# Shaping a nanobody against a DUF4258 protein

Our target was a small bacterial protein containing a DUF4258 domain. The site we will be looking at was a patchwork of helices, strands and loops, with charged side chains set among aromatic ones.

Here is the target sequence: MDVGTIHRLVAEGRYEFSKHAEREREADMISTTELEEALKRCDIIENYPDDPRWPSCLVLGFSGQRPIHAVCSVKRDPEELFLITVYDPSKRPEHWMDRYKRRRR

And here is the starting nanobody: QVQLVETGGGLVQPGGSLRLSCTASGFTLSYYTDNWVRQAPGKGLEWLSLIDDDGPDISYADSVKGRFTISRDNAKNTLYLQMNSLQPDDTAVYFCARFMFFDVHKADDEFAHWGQGTQVTVSS

The predicted pose of the binder on its target:
């Protein structure tokens, strides 16, 4: 999956949430403004190419100092970013290292 | 720990209908989707449909959209696939599967649980 495609689709507003992602975003009180800010310059930190439902990846971006993780896939026809889950990894800092870029262990 | 058992396969004529059932036992703490996947003779796995653990998200592969309907009865812990307008190229082993989200909050080493599959044959 190409991170430049993710940046472009977010900047164009061409994304949608799964119901799970909406619930997780709201639970962590992440605004759509914060999410868009983070995803416009995010990095891909893990790939999940073997998921039979949707090839997907985990991205990390920041809104100010706030880290945001999202699992996403790029749909075709029309081309659109599908947000599978969204959360604030700083709520579980013991699970992450390298400023939330790598799983601890 | 999670076990999935499919029933309802069989022989059906072209244009016919069939309903598959998948009963789950055990429980899953992580967020998941319940899925139908099939494997036609000599082919790889084809993902068909999912429903998420709370039931609001449903998706279909283009190959079955409009003909197949996924549903779930949470009281019975049973997943269904209603298959209408069946054609010979729908002949396959049909599996139910529970797939997890790759998510560090719920870091689960087990990505998938599969049933044993049920044969569906569409033939004159």
């Amino acid at each position: 999956m190409d991170v430049g495609t993710i940046h472009r689709l977010v900047a164009e507003g061409r994304y949608e949430f799964s119901k799970h992602a909406e619930r997780e975003r709201e639970a962590d009180m992440i605004s759509t403004t914060e999410l868009e800010e983070a995803l416009k310059r995010c990095d891909i930190i893990e790939n999940y190419p073997d998921d039979p439902r949707w090839p997907s990846c985990l991205v990390l971006g920041f809104s100010g100092q706030r880290p945001i993780h999202a699992v996403c896939s790029v749909k075709r026809d029309p081309e659109e970013l599908f947000l599978i889950t969204v959360y604030d990894p700083s709520k579980r800092p013991e699970h992450w290292m390298d400023r939330y870029k790598r799983r601890r262990r | 720990q999670v076990q999935l058992v499919e029933t309802g396969g069989g022989l059906v004529q072209p244009g016919g209908s069939l309903r598959l059932s998948c009963t789950a036992s055990g429980f899953t703490l992580s967020y998941y989707t319940d899925n139908w996947v099939r494997q036609a003779p000599g082919k790889g796995l084809e993902w068909l449909s999912l429903i998420d653990d709370d039931g609001p998200d449903i998706s279909y592969a283009d190959s079955v959209k409009g003909r197949f309907t996924i549903s779930r009865d949470n009281a019975k812990n049973t997943l269904y696939l209603q298959m209408n307008s069946l054609q010979p190229d729908d002949t396959a082993v049909y599996f139910c599967a529970r797939f997890m989200f790759f998510d560090v909050h719920k870091a689960d080493d087990e990505f998938a649980h599969w049933g044993q599959g049920t044969q569906v044959t569409v033939s004159s």

Residues are numbered sequentially along each chain, without an antibody numbering scheme. All structures and binding effects here are computed estimates, which only experiments could confirm.

On the target, keep an eye on the helical residues H20, R23 and E24, the strand residues Y48, I84 and Y87, the loop from D51 to W54, and the patch around R92 and H95. The nanobody met this surface with its three binding loops, the CDRs, and part of its framework. A script chose the swaps, and each candidate was built on the running best and compared with it.

## CDR3 and its neighbouring loops

We begin with A107L in CDR3, where the binder's alanine had no lasting contact with the target. This candidate came out far behind in the prediction. It could not be placed reliably on the target, so the contacts offered no explanation.

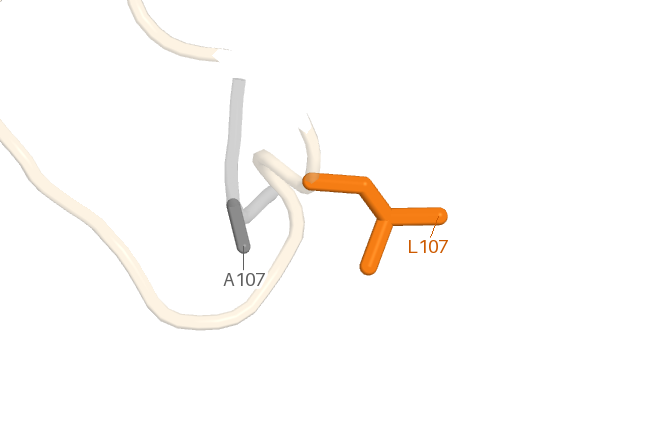
The A107L swap, with no target residue near enough to draw; close-ups show old side chains in gray, new ones in orange and target residues in blue. The close-ups each come from a single predicted structure, whose polar contacts are dashed; the discussion ignores those that don't recur across predictions.

The next candidate combined Y31F, F101E and D103T. In CDR1, Y31 had rested against target H20 and E24, hydrogen bonding to the latter. In CDR3, F101 had lain against target H20 and I84, while D103 grazed T85, Y87 and R103. Together the swaps were expected to reduce affinity sharply, and no dependable binding geometry emerged. Putting a charge beside the greasy I84 may have been costly, though the lost tyrosine hydroxyl could also have mattered.

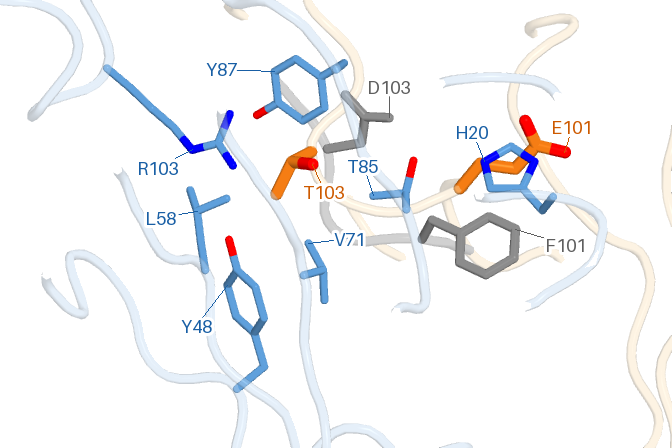
D103T and F101E, with target residues including H20, Y48, T85 and Y87.

Then came D57Y, M100W and V104S. Binder D57, in CDR2, had touched target S18 and K19 and hydrogen bonded to the K19 backbone. In CDR3, the M100 backbone had bonded to target R53, and V104 had leaned on H95 and W96. The prediction put this candidate far behind the start, with its placement uncertain. Perhaps the new aromatic rings were too bulky.

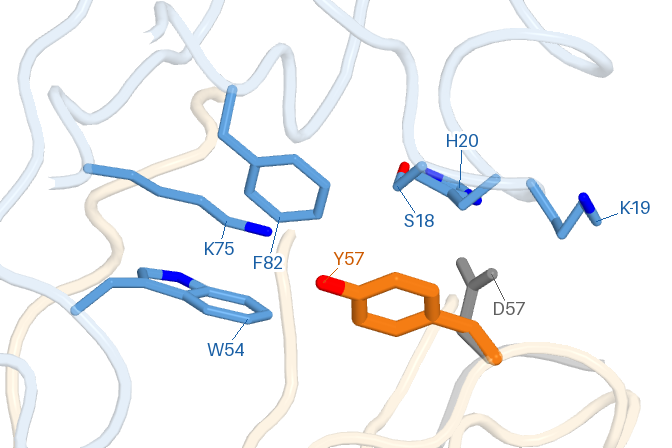
D57Y laid onto the earlier design's pose, near target S18, K19, H20 and W54.

What about V104S alone, replacing that same valine beside target H95 and W96? It came out ahead in the prediction and became the running best. The serine sat against target Y87 and made a backbone hydrogen bond with H95. Elsewhere, binder F111 lost touch with target P52, and binder D103 approached the similarly charged target E24. A small polar residue may have let the loop settle well enough to offset those costs. The result also pointed to D57Y, M100W or the combination as the previous candidate's trouble.

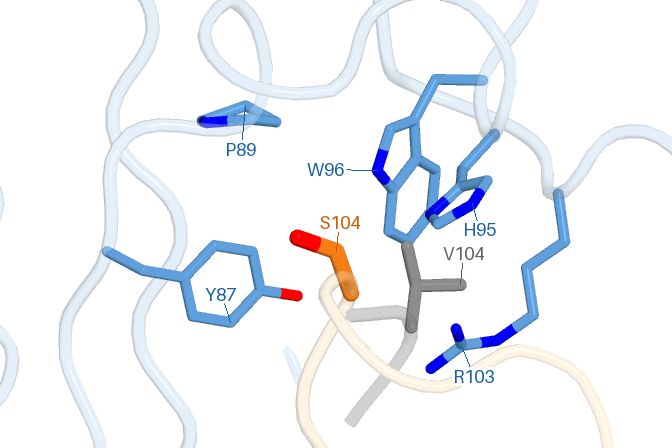
V104S, with target Y87, P89, H95, W96 and R103.

With S104 carried forward, A107L was tried again, the alanine still lacking a steady partner. The swap was expected to reduce affinity greatly, and the complex could not be modelled with confidence. Serine at 104 was evidently not enough to accommodate it.

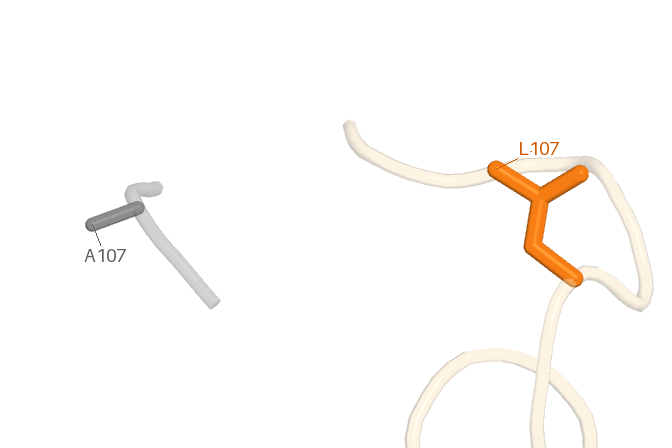
A107L laid onto the earlier design's pose, with no target residue close enough to show.

Now consider A107L together with F102H and K106S, all in CDR3. Binder F102 had rested on target Y48, whereas neither K106 nor A107 had consistently reached the target. This candidate was expected to enhance affinity, and all three swaps joined the running best. H102 kept the Y48 contact, S106 stayed clear of the target, and L107 just brushed target R103. Binder D103 also settled against target Y87. The leucine's effect apparently depended on its neighbours, perhaps through the shape of the loop, but we cannot credit any one swap.

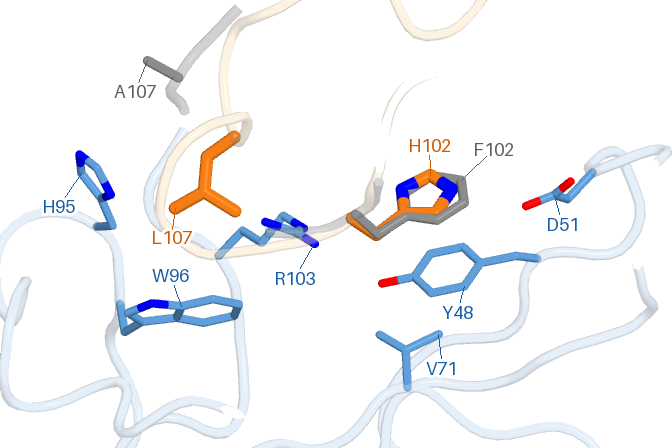
F102H and A107L, with target residues including Y48, H95, W96 and R103.

## Around target H20, E24 and R92

The following candidate carried Y31L, F101N and H105K. Binder Y31 had touched target H20, F101 had touched H20 and I84, and H105 in CDR3 had only skimmed R92. In the prediction, it fell far behind.

K105 formed a salt bridge with target E24 and a backbone hydrogen bond with H95, while binder H102 reached target V71 and binder D103 bonded to target T85. But L31 had no stable partner, N101 kept only H20, and S104 let go of target Y87. The new polar interactions apparently could not make up for the lost aromatic packing.

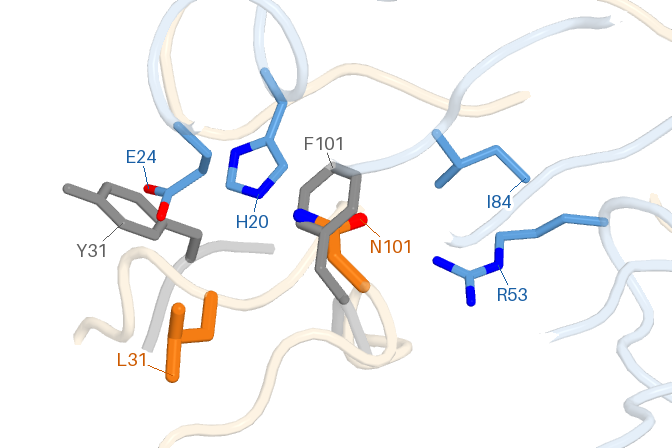
F101N and Y31L, with target H20, E24, R53 and I84.

Next, H105G removed the binder side chain that had lightly touched target R92. A large reduction in affinity was expected, and no clear bound arrangement was found. So faint a contact hardly explained that. Glycine makes a backbone more flexible, so it may have loosened CDR3.

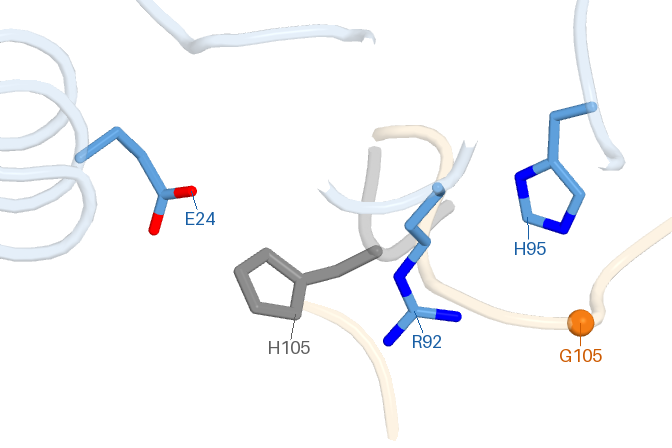
H105G laid onto the earlier design's pose, beside target E24, R92 and H95.

## The target's R53 loop and the strands

Let us turn to CDR2 and L50S. The leucine had nestled against target R53 and W54. This candidate came out far behind in the prediction, without a trustworthy position on the target. Leucine can cover both a tryptophan ring and the hydrocarbon stem of an arginine, and serine was probably too short and polar for that job.

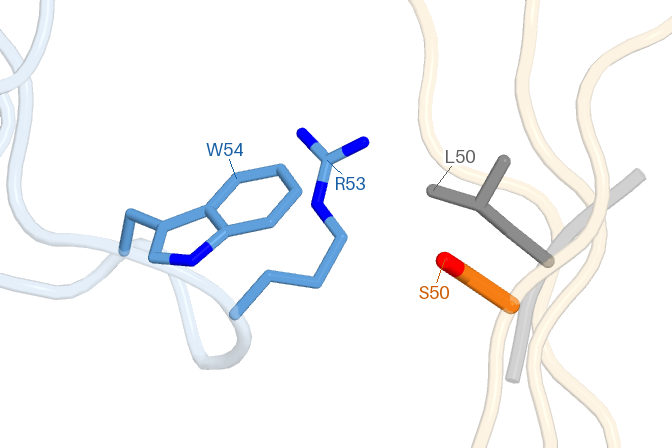
L50S, with target R53 and W54.

Another candidate brought together T33M, H102F and S104W. In CDR1, T33 had hydrogen bonded to target R53, while binder H102 and S104 had contacted target Y48 and Y87, respectively. The set was expected to reduce affinity steeply, and its contacts could not be assigned. Methionine lacks threonine's hydroxyl, and tryptophan needs far more room than serine. Either seemed a likelier cause than F102, which earlier designs had accommodated.

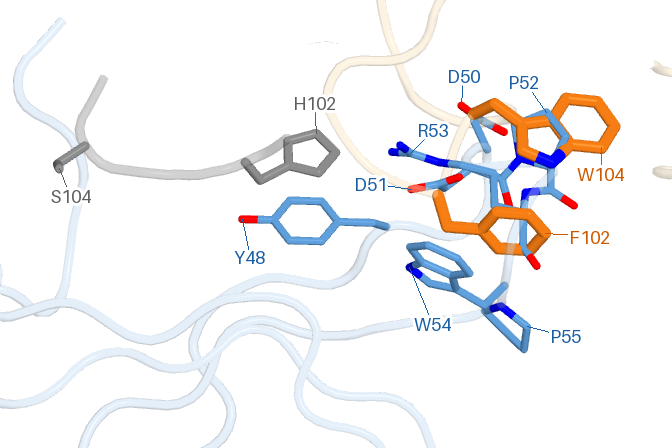
H102F and S104W laid onto the earlier design's pose, with target Y48 and D50 through P55.

Within CDR3, we then had D103H, S104V and F111H. Binder D103 had sat near target E24, both it and S104 had touched Y87, and F111 had rested on target D51. The prediction left this candidate far behind, with its docking unresolved. Any benefit from removing a negative charge near E24 seemed to be outweighed, possibly in part by undoing the helpful serine swap.

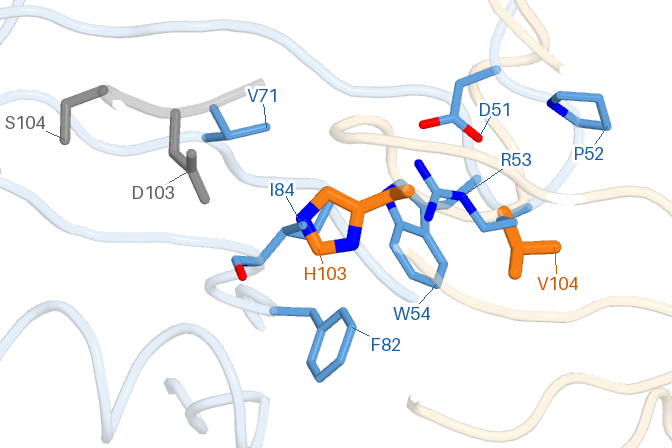
D103H and S104V laid onto the earlier design's pose, with target residues including D51 through W54 and I84.

F99L changed a CDR3 residue whose ring had pressed against target P52 and R53. This swap was expected to enhance affinity, and it was carried into the running best. Leucine kept that packing and made a backbone hydrogen bond to R53, which had been present at the start but absent just before this swap. A smaller hydrophobic side chain may have let the backbone approach more comfortably.

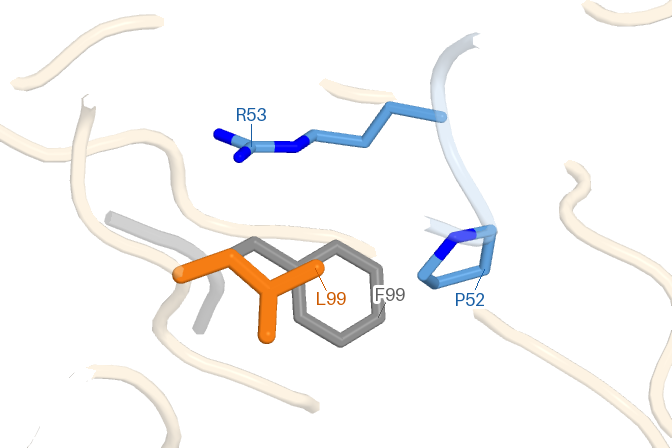
F99L, with target P52 and R53.

## The aromatic contacts with target H20

On that background came Y31E, D52L and L107H. Binder Y31 had lain against target H20, while D52 in CDR2 and L107 had no persistent contacts in this design. The candidate came out far behind in the prediction.

L52 reached target W54 and H107 reached H95, and binder S30, T33 and D57 also picked up contacts. However, E31 held on to nothing, binder D54 lost its salt bridge to target R23, and binder N35 and L99 parted from target R53 and P52, respectively. The interface seemed to have shifted at the expense of useful interactions, perhaps partly because E31 was repelled by target E24.

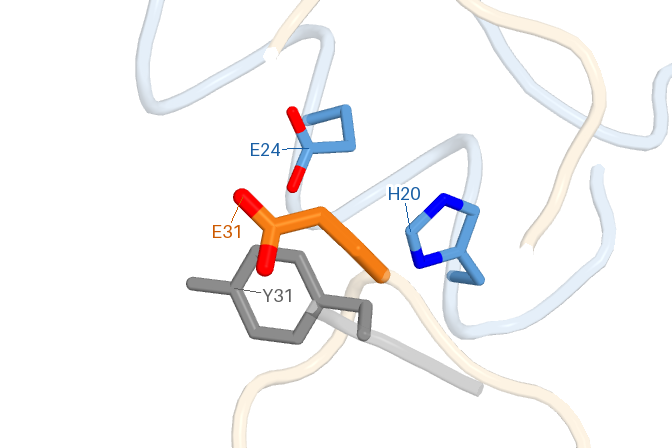
Y31E, with target H20 and E24.

Take Y31T, F101T and D103V next. All three original residues had engaged target H20, with D103 doing so through a hydrogen bond. F101 had also touched target W54 and I84, and D103 had sat against Y87, close to E24. These swaps were expected to reduce affinity severely, and they yielded no convincing complex. Short, branched side chains probably could not fill the space the rings had left.

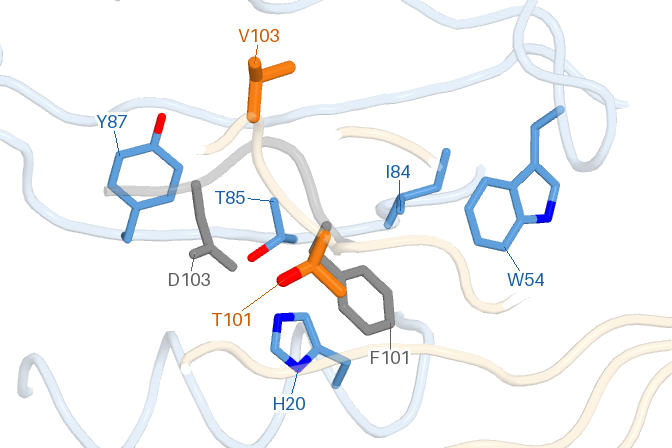
D103V and F101T laid onto the earlier design's pose, with target H20, W54, I84, T85 and Y87.

F101M altered only the binder ring that had spanned target H20, W54 and I84. It landed far behind in the prediction. Methionine kept the H20 contact but lost W54 and I84. Being hydrophobic was apparently not enough: the site seemed to favor a broad, flat ring, which also fitted the setbacks of candidates carrying glutamate, asparagine or threonine here.

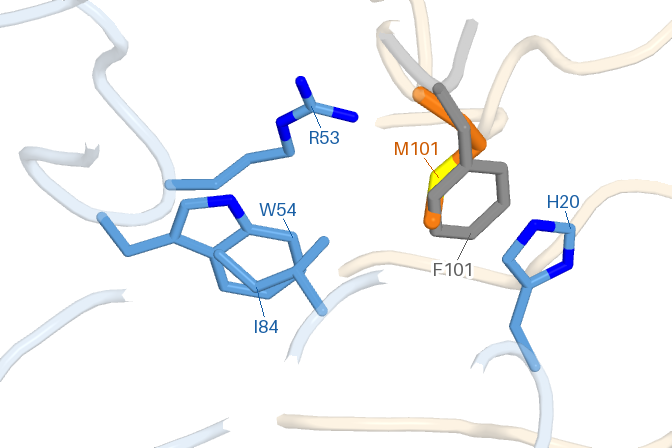
F101M, with target H20, R53, W54 and I84.

## Beside target Y48 and D51

With H102W, the binder histidine that had rested on target Y48 became a tryptophan. This candidate came out behind in the prediction, though less dramatically than the previous one. W102 kept Y48 and added a hydrogen bond to target D51, but binder S104 lost its packing against target R92. The larger ring may have nudged the rest of CDR3 out of place.

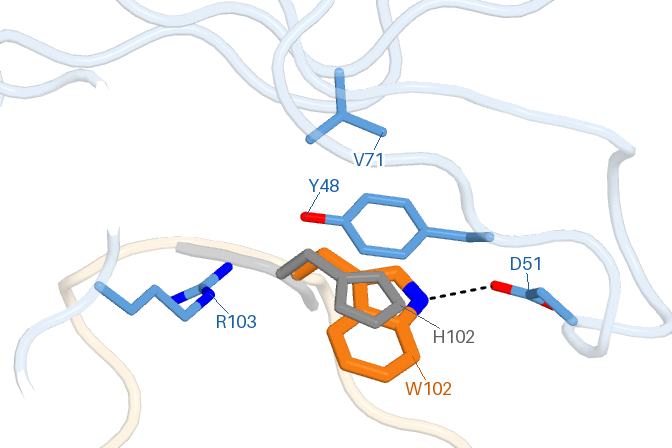
H102W, with target Y48, D51, V71 and R103.

L99R replaced the binder leucine that had fitted against target P52 and R53 and made a backbone hydrogen bond to R53. The swap was expected to reduce affinity by a wide margin, and it left the binding mode uncertain. Phenylalanine and leucine had both offered a nonpolar surface, whereas arginine probably brought an unwelcome positive charge next to R53.

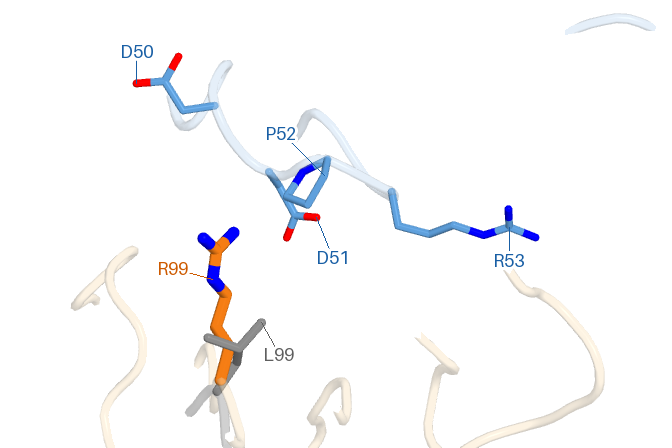
L99R, with target D50, D51, P52 and R53.

## The interface as a whole

The overall best was the candidate that added F99L to F102H, V104S, K106S and A107L. It came out far ahead of the start in the prediction, with a confidently modelled interface.

Its sequence was: QVQLVETGGGLVQPGGSLRLSCTASGFTLSYYTDNWVRQAPGKGLEWLSLIDDDGPDISYADSVKGRFTISRDNAKNTLYLQMNSLQPDDTAVYFCARLMFHDSHSLDDEFAHWGQGTQVTVSS

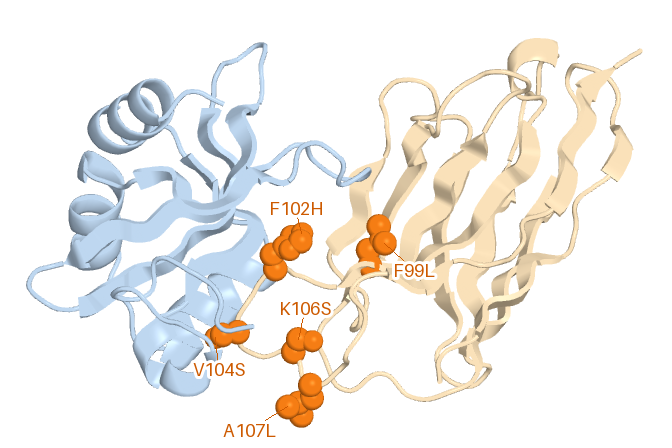
The whole final complex, with the target in pale blue, the binder in pale orange and side chains that differ from the start as orange spheres.

So what did this target want from a binder? The predictions favored a snug, largely hydrophobic cradle for target P52, R53 and W54, built from binder W47, L50 and L99, with leucine preferred to phenylalanine at 99. Binder N35 also lay against R53, while T33 and the backbone at 99 and 100 supplied hydrogen bonds to it. Around target H20, they favored aromatic rings, most clearly binder F101 and probably Y31. The acidic binder D54 paired with target R23, although that position was never varied.

Further along CDR3, the predictions favored polar residues of modest size: H102 against target Y48, D103 bonding to H20, S104 beside R92 and H95, and H105 bonding to E24. They argued against serine at 50, arginine at 99, losing the ring at 101, tryptophan at 102 and glycine at 105. Leucine at 107 was favored only in the company of H102 and S106. Above all, they favored preserving the central packing, since candidates that gained hydrogen bonds or a salt bridge while giving it up still came out behind.